The target is an exosome protein from Thermofilum.

Target sequence: MELPGLKEPVRIELSCHVHATEDEQKVLRALWNVLPEHMRESGRVSVTSFKARGYYGNPILIITASVSGPEAKEVLEHLFEKLSSEDRKYLSATLNARLQGGKLYLRLNKQKAYAGVIGLSEGDDVIRVVVSFKRK

Starting nanobody, numbered sequentially along the chain, as is the target: QVQLVESGGGLVQAGGSLRLSCAASGSISLIIRMGWYRQAPGKQRELVAAINSLGSTNYADSVKGRFTISRDNAKNTVYLQMNSLKPGDTAVYYCNLRKVVGGGRADYWGQGTQVTVSS

Modelled complex:
């Protein structure tokens, strides 16, 4: 993967909404499947949840998982390795639009992640990935 | 807001078997893992076995090949099948549940169930 002007990822944050009609445990599984298996239960992954309200007052739970330091690079490499060749081509072609303020923004298919498959998505009901980089 | 109820402990002869159960109730969504710890008199509490939400298991070296952890997700219950029991397995066995909460991760513990292995 080529990241113009950026060198080393220092943090990666995953987040996903759990809508009132969804199984919270299944969404947590989708988030865990994005991470390398050896990281999921380690103290190196910070995980939290909080409740919010949608536009119509409907309850939404937000689950956030983050990794800082050298493990962030490993997670990012894992994501790129697991993307299909088609997704990697699409990501490369759209990379500049995804880089803002020293961060890379990705959206992953929530349903594919639940099944253990990492794929890009353009929808609104996704796993959001924000990667922060060290500047030089 | 999580309650864990252990059962299945008791007195058994060396070489025998027991099956422990731990039923979870209350606010039990977003489970990271469930497991069993044990504590013998005068010793530190130690991990025996754990199973995460994806089904991966972890065992203490002292119990590998003799103990099996399993989980019934529909009942939110975890089991510990203990075979070939030895007097050194005598301890209070505690169920543990770890889940995601607003402050990160939270651990919940049962009251414990006594396992006594006679020689």
């Amino acid at each position: 993967m080529e990241l113009p002007g950026l060198k080393e990822p220092v943090r990666i944050e995953l987040s996903c909404h759990v809508h009132a009609t969804e199984d919270e445990q299944k969404v947590l599984r989708a988030l865990w499947n994005v991470l390398p298996e050896h990281m999921r239960e380690s103290g190196r992954v910070s995980v939290t949840s909080f409740k919010a309200r949608g536009y119509y007052g409907n309850p939404i739970l937000i689950i956030t998982a983050s990794v800082s330091g050298p493990e962030a690079k490993e997670v990012l490499e894992h994501l790129f390795e697991k993307l299909s060749s088609e997704d990697r081509k699409y990501l490369s072609a759209t990379l500049n639009a995804r880089l803002q303020g020293g961060k890379l923004y990705l959206r992953l298919n929530k349903q594919k992640a639940y099944a253990g498959v990492i794929g890009l998505s353009e929808g609104d009901d996704v796993i959001r990935v924000v990667v922060s980089f060290k500047r030089k | 807001q999580v309650q864990l109820v252990e059962s299945g402990g008791g007195l058994v002869q060396a070489g025998g078997s027991l099956r422990l159960s731990c039923a979870a109730s209350g606010s039990i969504s977003l489970i990271i893992r469930m497991g069993w710890y044990r504590q013998a008199p005068g010793k530190q509490r130690e991990l025996v076995a754990a199973i995460n939400s994806l089904g991966s298991t972890n065992y203490a070296d002292s119990v590998k090949g003799r103990f099996t952890i399993s989980r019934d997700n529909a009942k939110n219950t975890v089991y510990l099948q203990m075979n070939s029991l030895k007097p050194g397995d005598t301890a209070v066995y505690y169920c543990n549940l770890r889940k995601v909460v607003g402050g990160g991760r939270a651990d919940y513990w049962g009251q414990g169930t006594q396992v006594t292995v006679s020689s």

All structures and changes in binding described here are computed, and none has been checked by experiment.

The first trial is L30Y/L54V. In CDR1, L30 packs against target E24, L28, L61 and I63, and its backbone hydrogen-bonds to Q25. In CDR2, L54 lies against target R29 and R40. The pair is predicted to hurt binding, and the variant has no reliable pose. Tyrosine may crowd a largely hydrophobic site and valine may fall short of the arginines, but their effects cannot be separated.

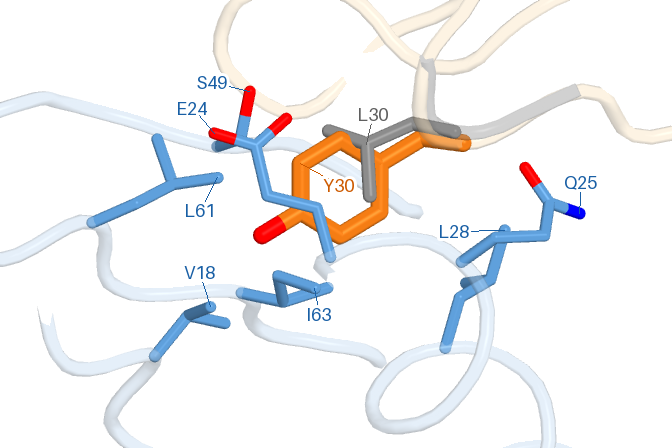
L30Y is laid onto the parent pose near target E24, L28, L61 and I63, with the old side chain gray, the new one orange and target residues blue. Here and below, any dashes link polar atoms that lie close in one sampled model; the text goes by what most predictions agree on, which may be fewer bonds.

The second trial, V100L/R105F, changes CDR3. V100 touches target L28 and strand residues V47, T48 and S49, while R105 rests on V47 and hydrogen-bonds to the backbone of S42 and V45. Interaction is predicted to be disfavored, and the variant cannot be placed with confidence. Phenylalanine cannot donate arginine's hydrogen bonds, and leucine may fit poorly against the strand.

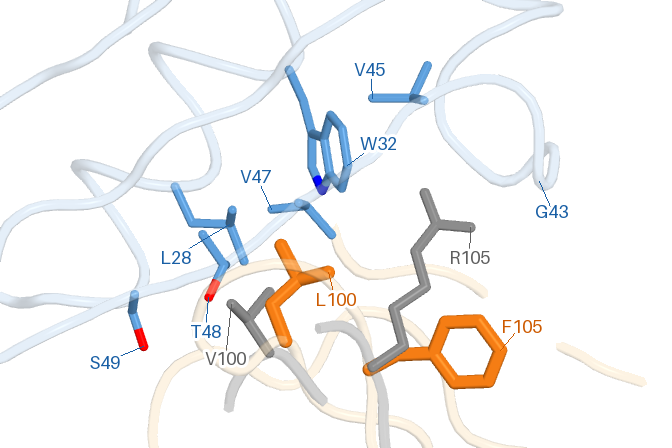
V100L/R105F is laid onto the parent pose beside target L28, V45, V47, T48 and S49.

Next comes S29A, at a CDR1 serine that touches and hydrogen-bonds to target E24. This variant is computed to underperform the parent sequence, and its pose is uncertain. Only a hydroxyl has been removed, which suggests that the bond to the glutamate helps position the loop.

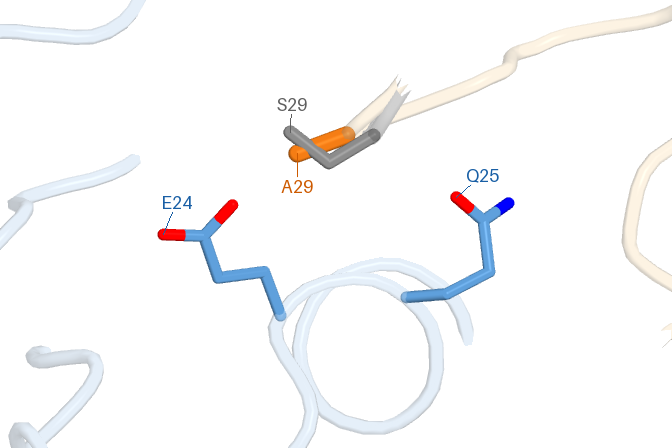
S29A is shown with target E24 and Q25.

L30S/V101S alters the leucine that contacts target L28, L61 and I63, along with a CDR3 valine whose backbone hydrogen-bonds to target T48 and S49. It likely disfavors complex formation, and no dependable pose emerges. Serine offers little nonpolar surface at position 30 and is less inclined than valine to adopt a strand conformation at 101, so either substitution could be responsible.

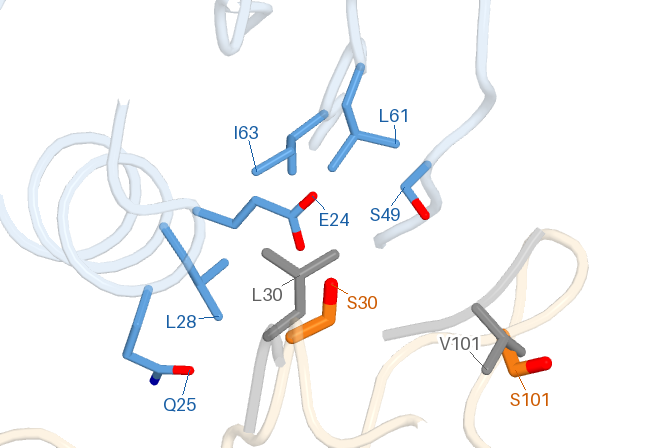
L30S/V101S is laid onto the parent pose near target L28, S49, L61 and I63.

R33K/V100L pairs a CDR1 arginine that only grazes target E41 with the valine lying on the target strand. The prediction is weaker binding, again without a settled pose. Both variants containing V100L fare worse, which casts suspicion on the longer side chain, although neither tests it alone.

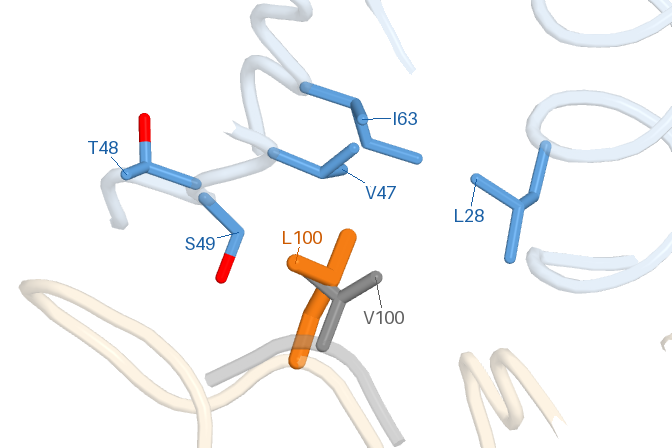
V100L is shown with target L28, V47, T48, S49 and I63.

The sixth trial is I31V/S53V. In CDR1, I31 makes a backbone hydrogen bond to target Q25, and in CDR2, S53 has only glancing contact with target Q25 and W32. Interaction is predicted to be strongly favored, and the variant becomes the parent sequence. V31 keeps the backbone bond, while V53 packs against L28, R29 and W32 of the target helix. Binder L54 gains contact with target W32 and N33, although binder N52 stops packing on E41 and V100 on L28. Covering the helix's hydrophobic face with valine is a plausible explanation, but a contribution from I31V cannot be excluded.

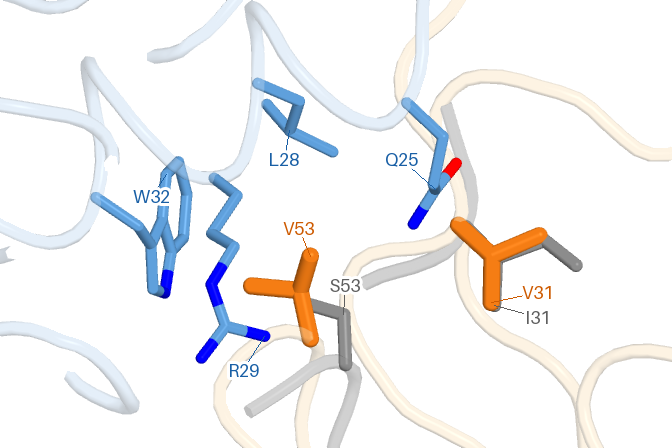
I31V/S53V is shown with target Q25, L28, R29 and W32.

I32F/N52D changes a CDR1 residue that packs on target W32 and a CDR2 residue that hydrogen-bonds to target E41. The variant is computed to roughly match the parent sequence, which is retained. F32 reaches target V47 as well as W32, but D52 loses the bond to E41, as might be expected of two carboxylates. Binder V53 trades contact with target L28 for Q25 and gains a backbone bond to R29, while binder R105 loses its bonds to the target backbone. Gains and losses may cancel.

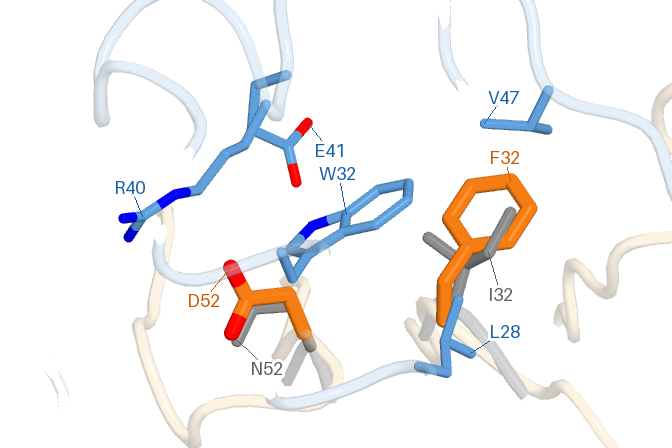
I32F/N52D is shown with target L28, W32, R40, E41 and V47.

In L30F/G104D, the substitutions fall on the leucine seated against target L28, L61 and I63 and on a CDR3 glycine that brushes target V47 and T48. The pair likely disfavors complex formation strongly. The nanobody adopts a different pose, with F30 against target N96 and A97 and D104 making no lasting contact. The ring may not suit the original site, or the loop may tolerate aspartate poorly.

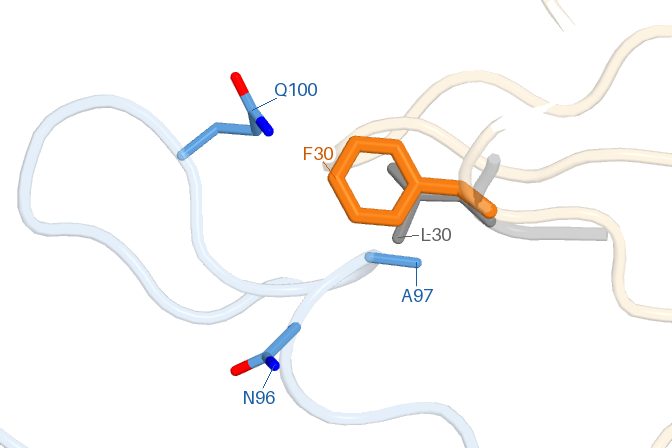
L30F is shown with target N96, A97 and Q100, with the parent binder laid onto the variant's pose.

G102T/G104N replaces two CDR3 glycines, the first hydrogen-bonded through its backbone to target T48 and the second in light contact with V47 and T48. In the prediction, this hurts binding. T102 only skims the strand, and backbone bonds to T48 come instead from binder G103 and N104. Binder R105 loses its bonds to target S42 and V45, and L30 loses contact with target L61. The added side chains appear to rearrange the loop at a cost to contacts elsewhere.

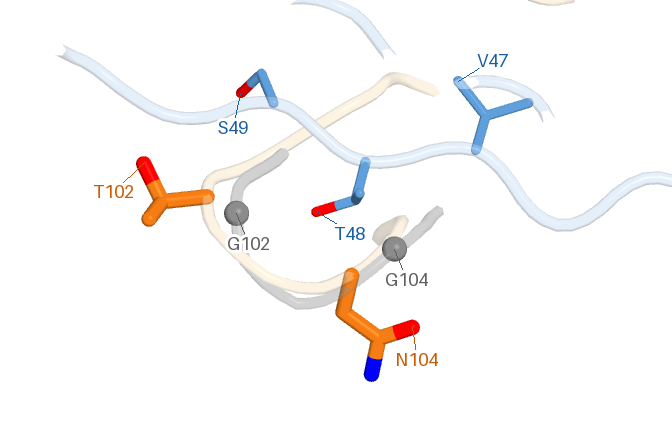
G102T/G104N is shown with target V47, T48 and S49.

G102S changes only the glycine bonded to target T48. Interaction is predicted to be essentially unaffected, and the parent sequence stays. S102 preserves the backbone bond, so this position seems to accept a small, unbranched side chain without profiting from it.

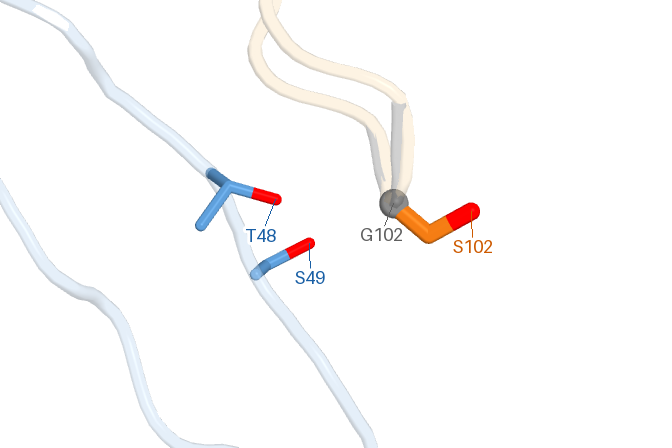
G102S is shown with target T48 and S49.

V31L/G104I involves the valine whose backbone bonds to target Q25 and the glycine beside target V47 and T48. The variant is computed to underperform the parent sequence by a wide margin, with no credible pose. All three variants that replace G104 fare worse, hinting that the loop needs glycine's flexibility, but each carries a second substitution. Here, leucine also removes the beta branching shared by isoleucine and valine at position 31.

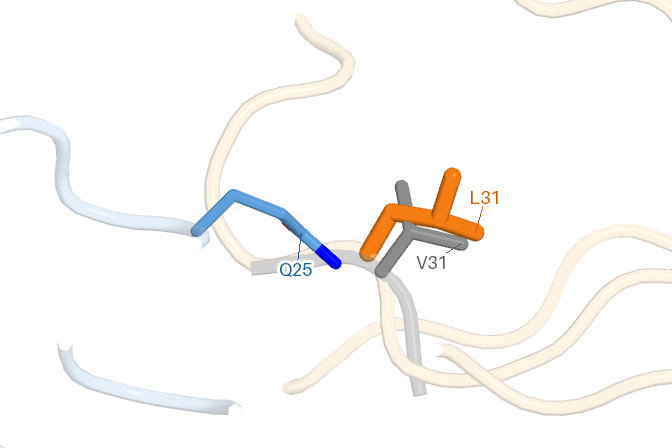
V31L is laid onto the parent pose beside target Q25.

S29T returns to the serine that hydrogen-bonds to target E24. It likely leaves complex formation about unchanged and is not carried forward. Threonine keeps the bond, consistent with the hydroxyl being the useful feature and the extra methyl mattering little.

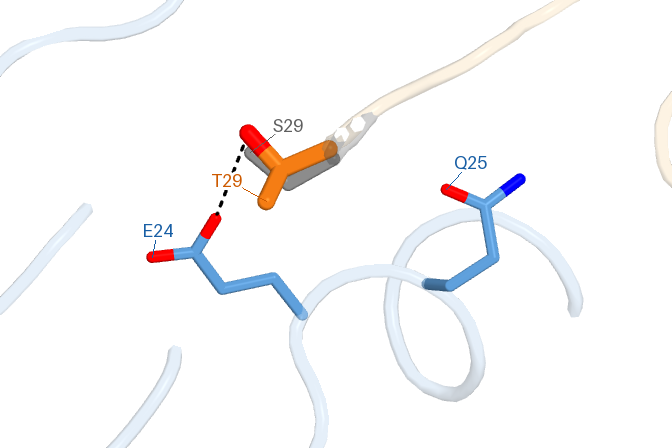
S29T is shown with target E24 and Q25.

S29R/N52R places arginines at the positions that hydrogen-bond to target E24 and E41. The modelled effect is a large loss of binding, and the pose is unresolved. Although the charges complement the glutamates, arginine may be too long for sites that short polar residues already reach.

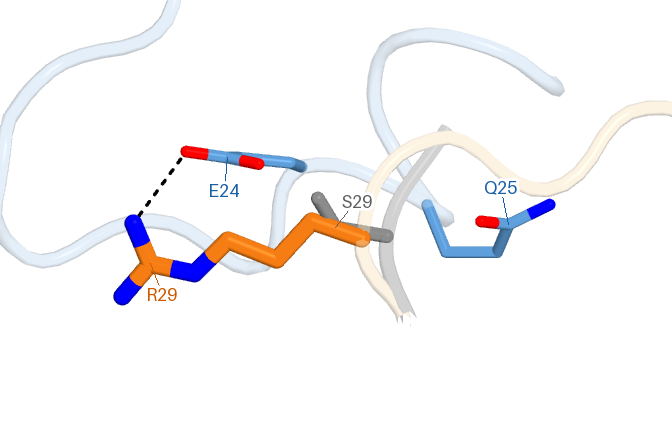
S29R is shown with target E24 and Q25.

S29T/N58P combines the substitution opposite target E24 with one at a CDR2 asparagine that has no consistent target contact. Interaction is predicted to be favored, and this variant becomes the parent sequence. T29 keeps its hydrogen bond, P58 remains out of steady contact, and binder V53 stops packing on target R29. Because S29T alone makes little difference, the gain points to N58P or to the combination. The contacts do not explain it, though proline might stiffen the end of CDR2.

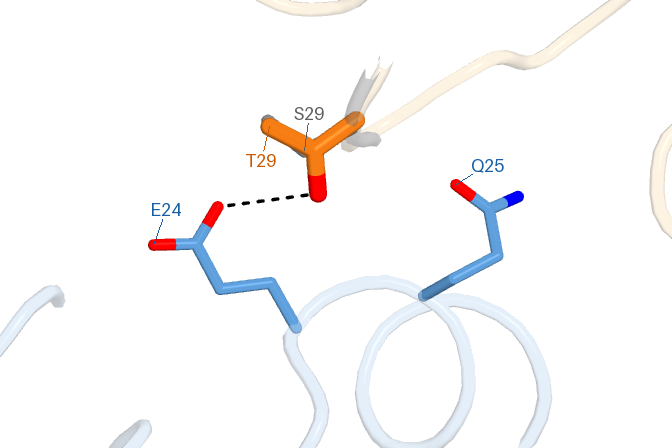
S29T is shown beside target E24 and Q25.

V53A/R105T shortens two side chains. V53 packs on target L28 and W32, with a backbone bond to R29, and R105 contacts target V47 and bonds to the backbone of S42 and V45. The variant is computed to fall far below the parent sequence. A53 keeps only the backbone bond, and T105 scarcely reaches V47. Backbone bonds from binder V101 to target S49 and from G102 to T48 also disappear. The nanobody probably loosens its hold on both helix and strand, though the share of each substitution is unknown.

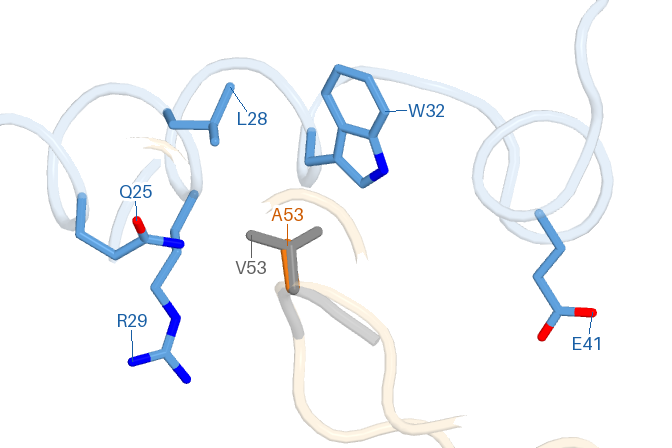
V53A is shown with target Q25, L28, R29, W32 and E41.

T29Y/I32L alters the threonine bonded to target E24 and the isoleucine against target W32. It likely leaves complex formation much as it was, so the parent sequence is kept. Y29 loses the bond and only grazes target Q25, while L32 packs on both L28 and W32 of the target. A lost hydrogen bond may be offsetting better packing.

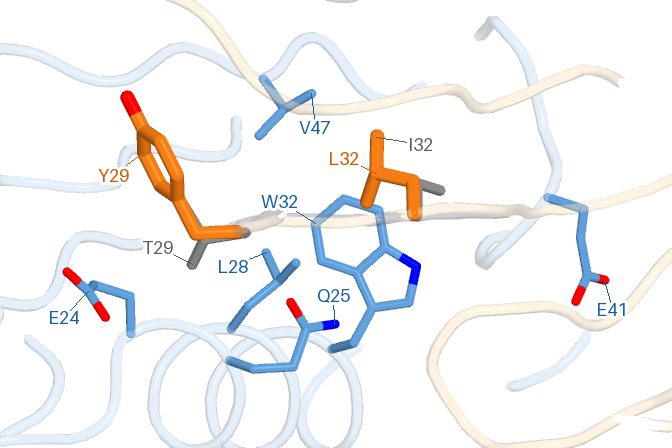
T29Y/I32L is shown with target E24, Q25, L28 and W32.

I32L is then tried alone, again replacing the isoleucine on target W32. It is predicted to help binding and is carried forward. L32 once more contacts both target L28 and W32, suggesting that leucine's branching suits this helix face better. The comparison also implies that T29Y masks this benefit in the preceding trial.

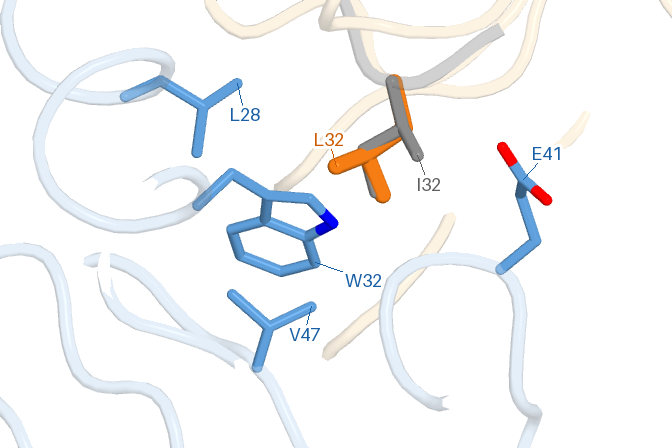
I32L is shown with target L28, W32, E41 and V47.

The best design overall carries S29T/I31V/I32L/S53V/N58P. It has a confidently modelled interface and is predicted to bind far better than the starting nanobody.

Final sequence: QVQLVESGGGLVQAGGSLRLSCAASGSITLVLRMGWYRQAPGKQRELVAAINVLGSTPYADSVKGRFTISRDNAKNTVYLQMNSLKPGDTAVYYCNLRKVVGGGRADYWGQGTQVTVSS

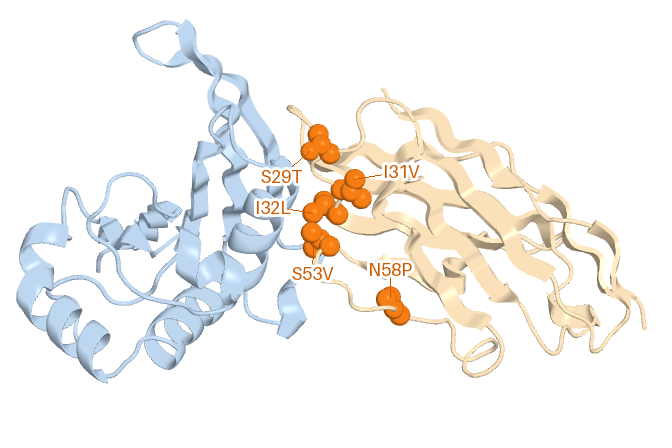
The final complex has the target in pale blue, the binder in pale orange and the side chains that differ from the start as orange spheres.

Against this target, the predictions favor medium-sized aliphatic side chains on the helix face around L28 and W32. Binder L32 and V53 cover those two residues, L30 extends to target L61 and I63, and L54 lies across target R29, W32, N33 and R40. Short polar residues suit the target's glutamates: serine or threonine at binder position 29 for E24, and asparagine at 52 for E41. In CDR3, the favored arrangement has V100 against the target strand, backbone bonds from positions 101 and 102 to T48 and S49, and R105 reaching the backbone of V45. Proline at binder position 58 appears useful without steady target contact.

The predictions argue against removing the short hydroxyl-bearing side chain at binder position 29. More tentatively, since the evidence comes from paired substitutions, they disfavor aromatic or small polar residues at 30, arginines at 29 and 52, leucine at 100, shrinking V53, and replacing G104 or R105.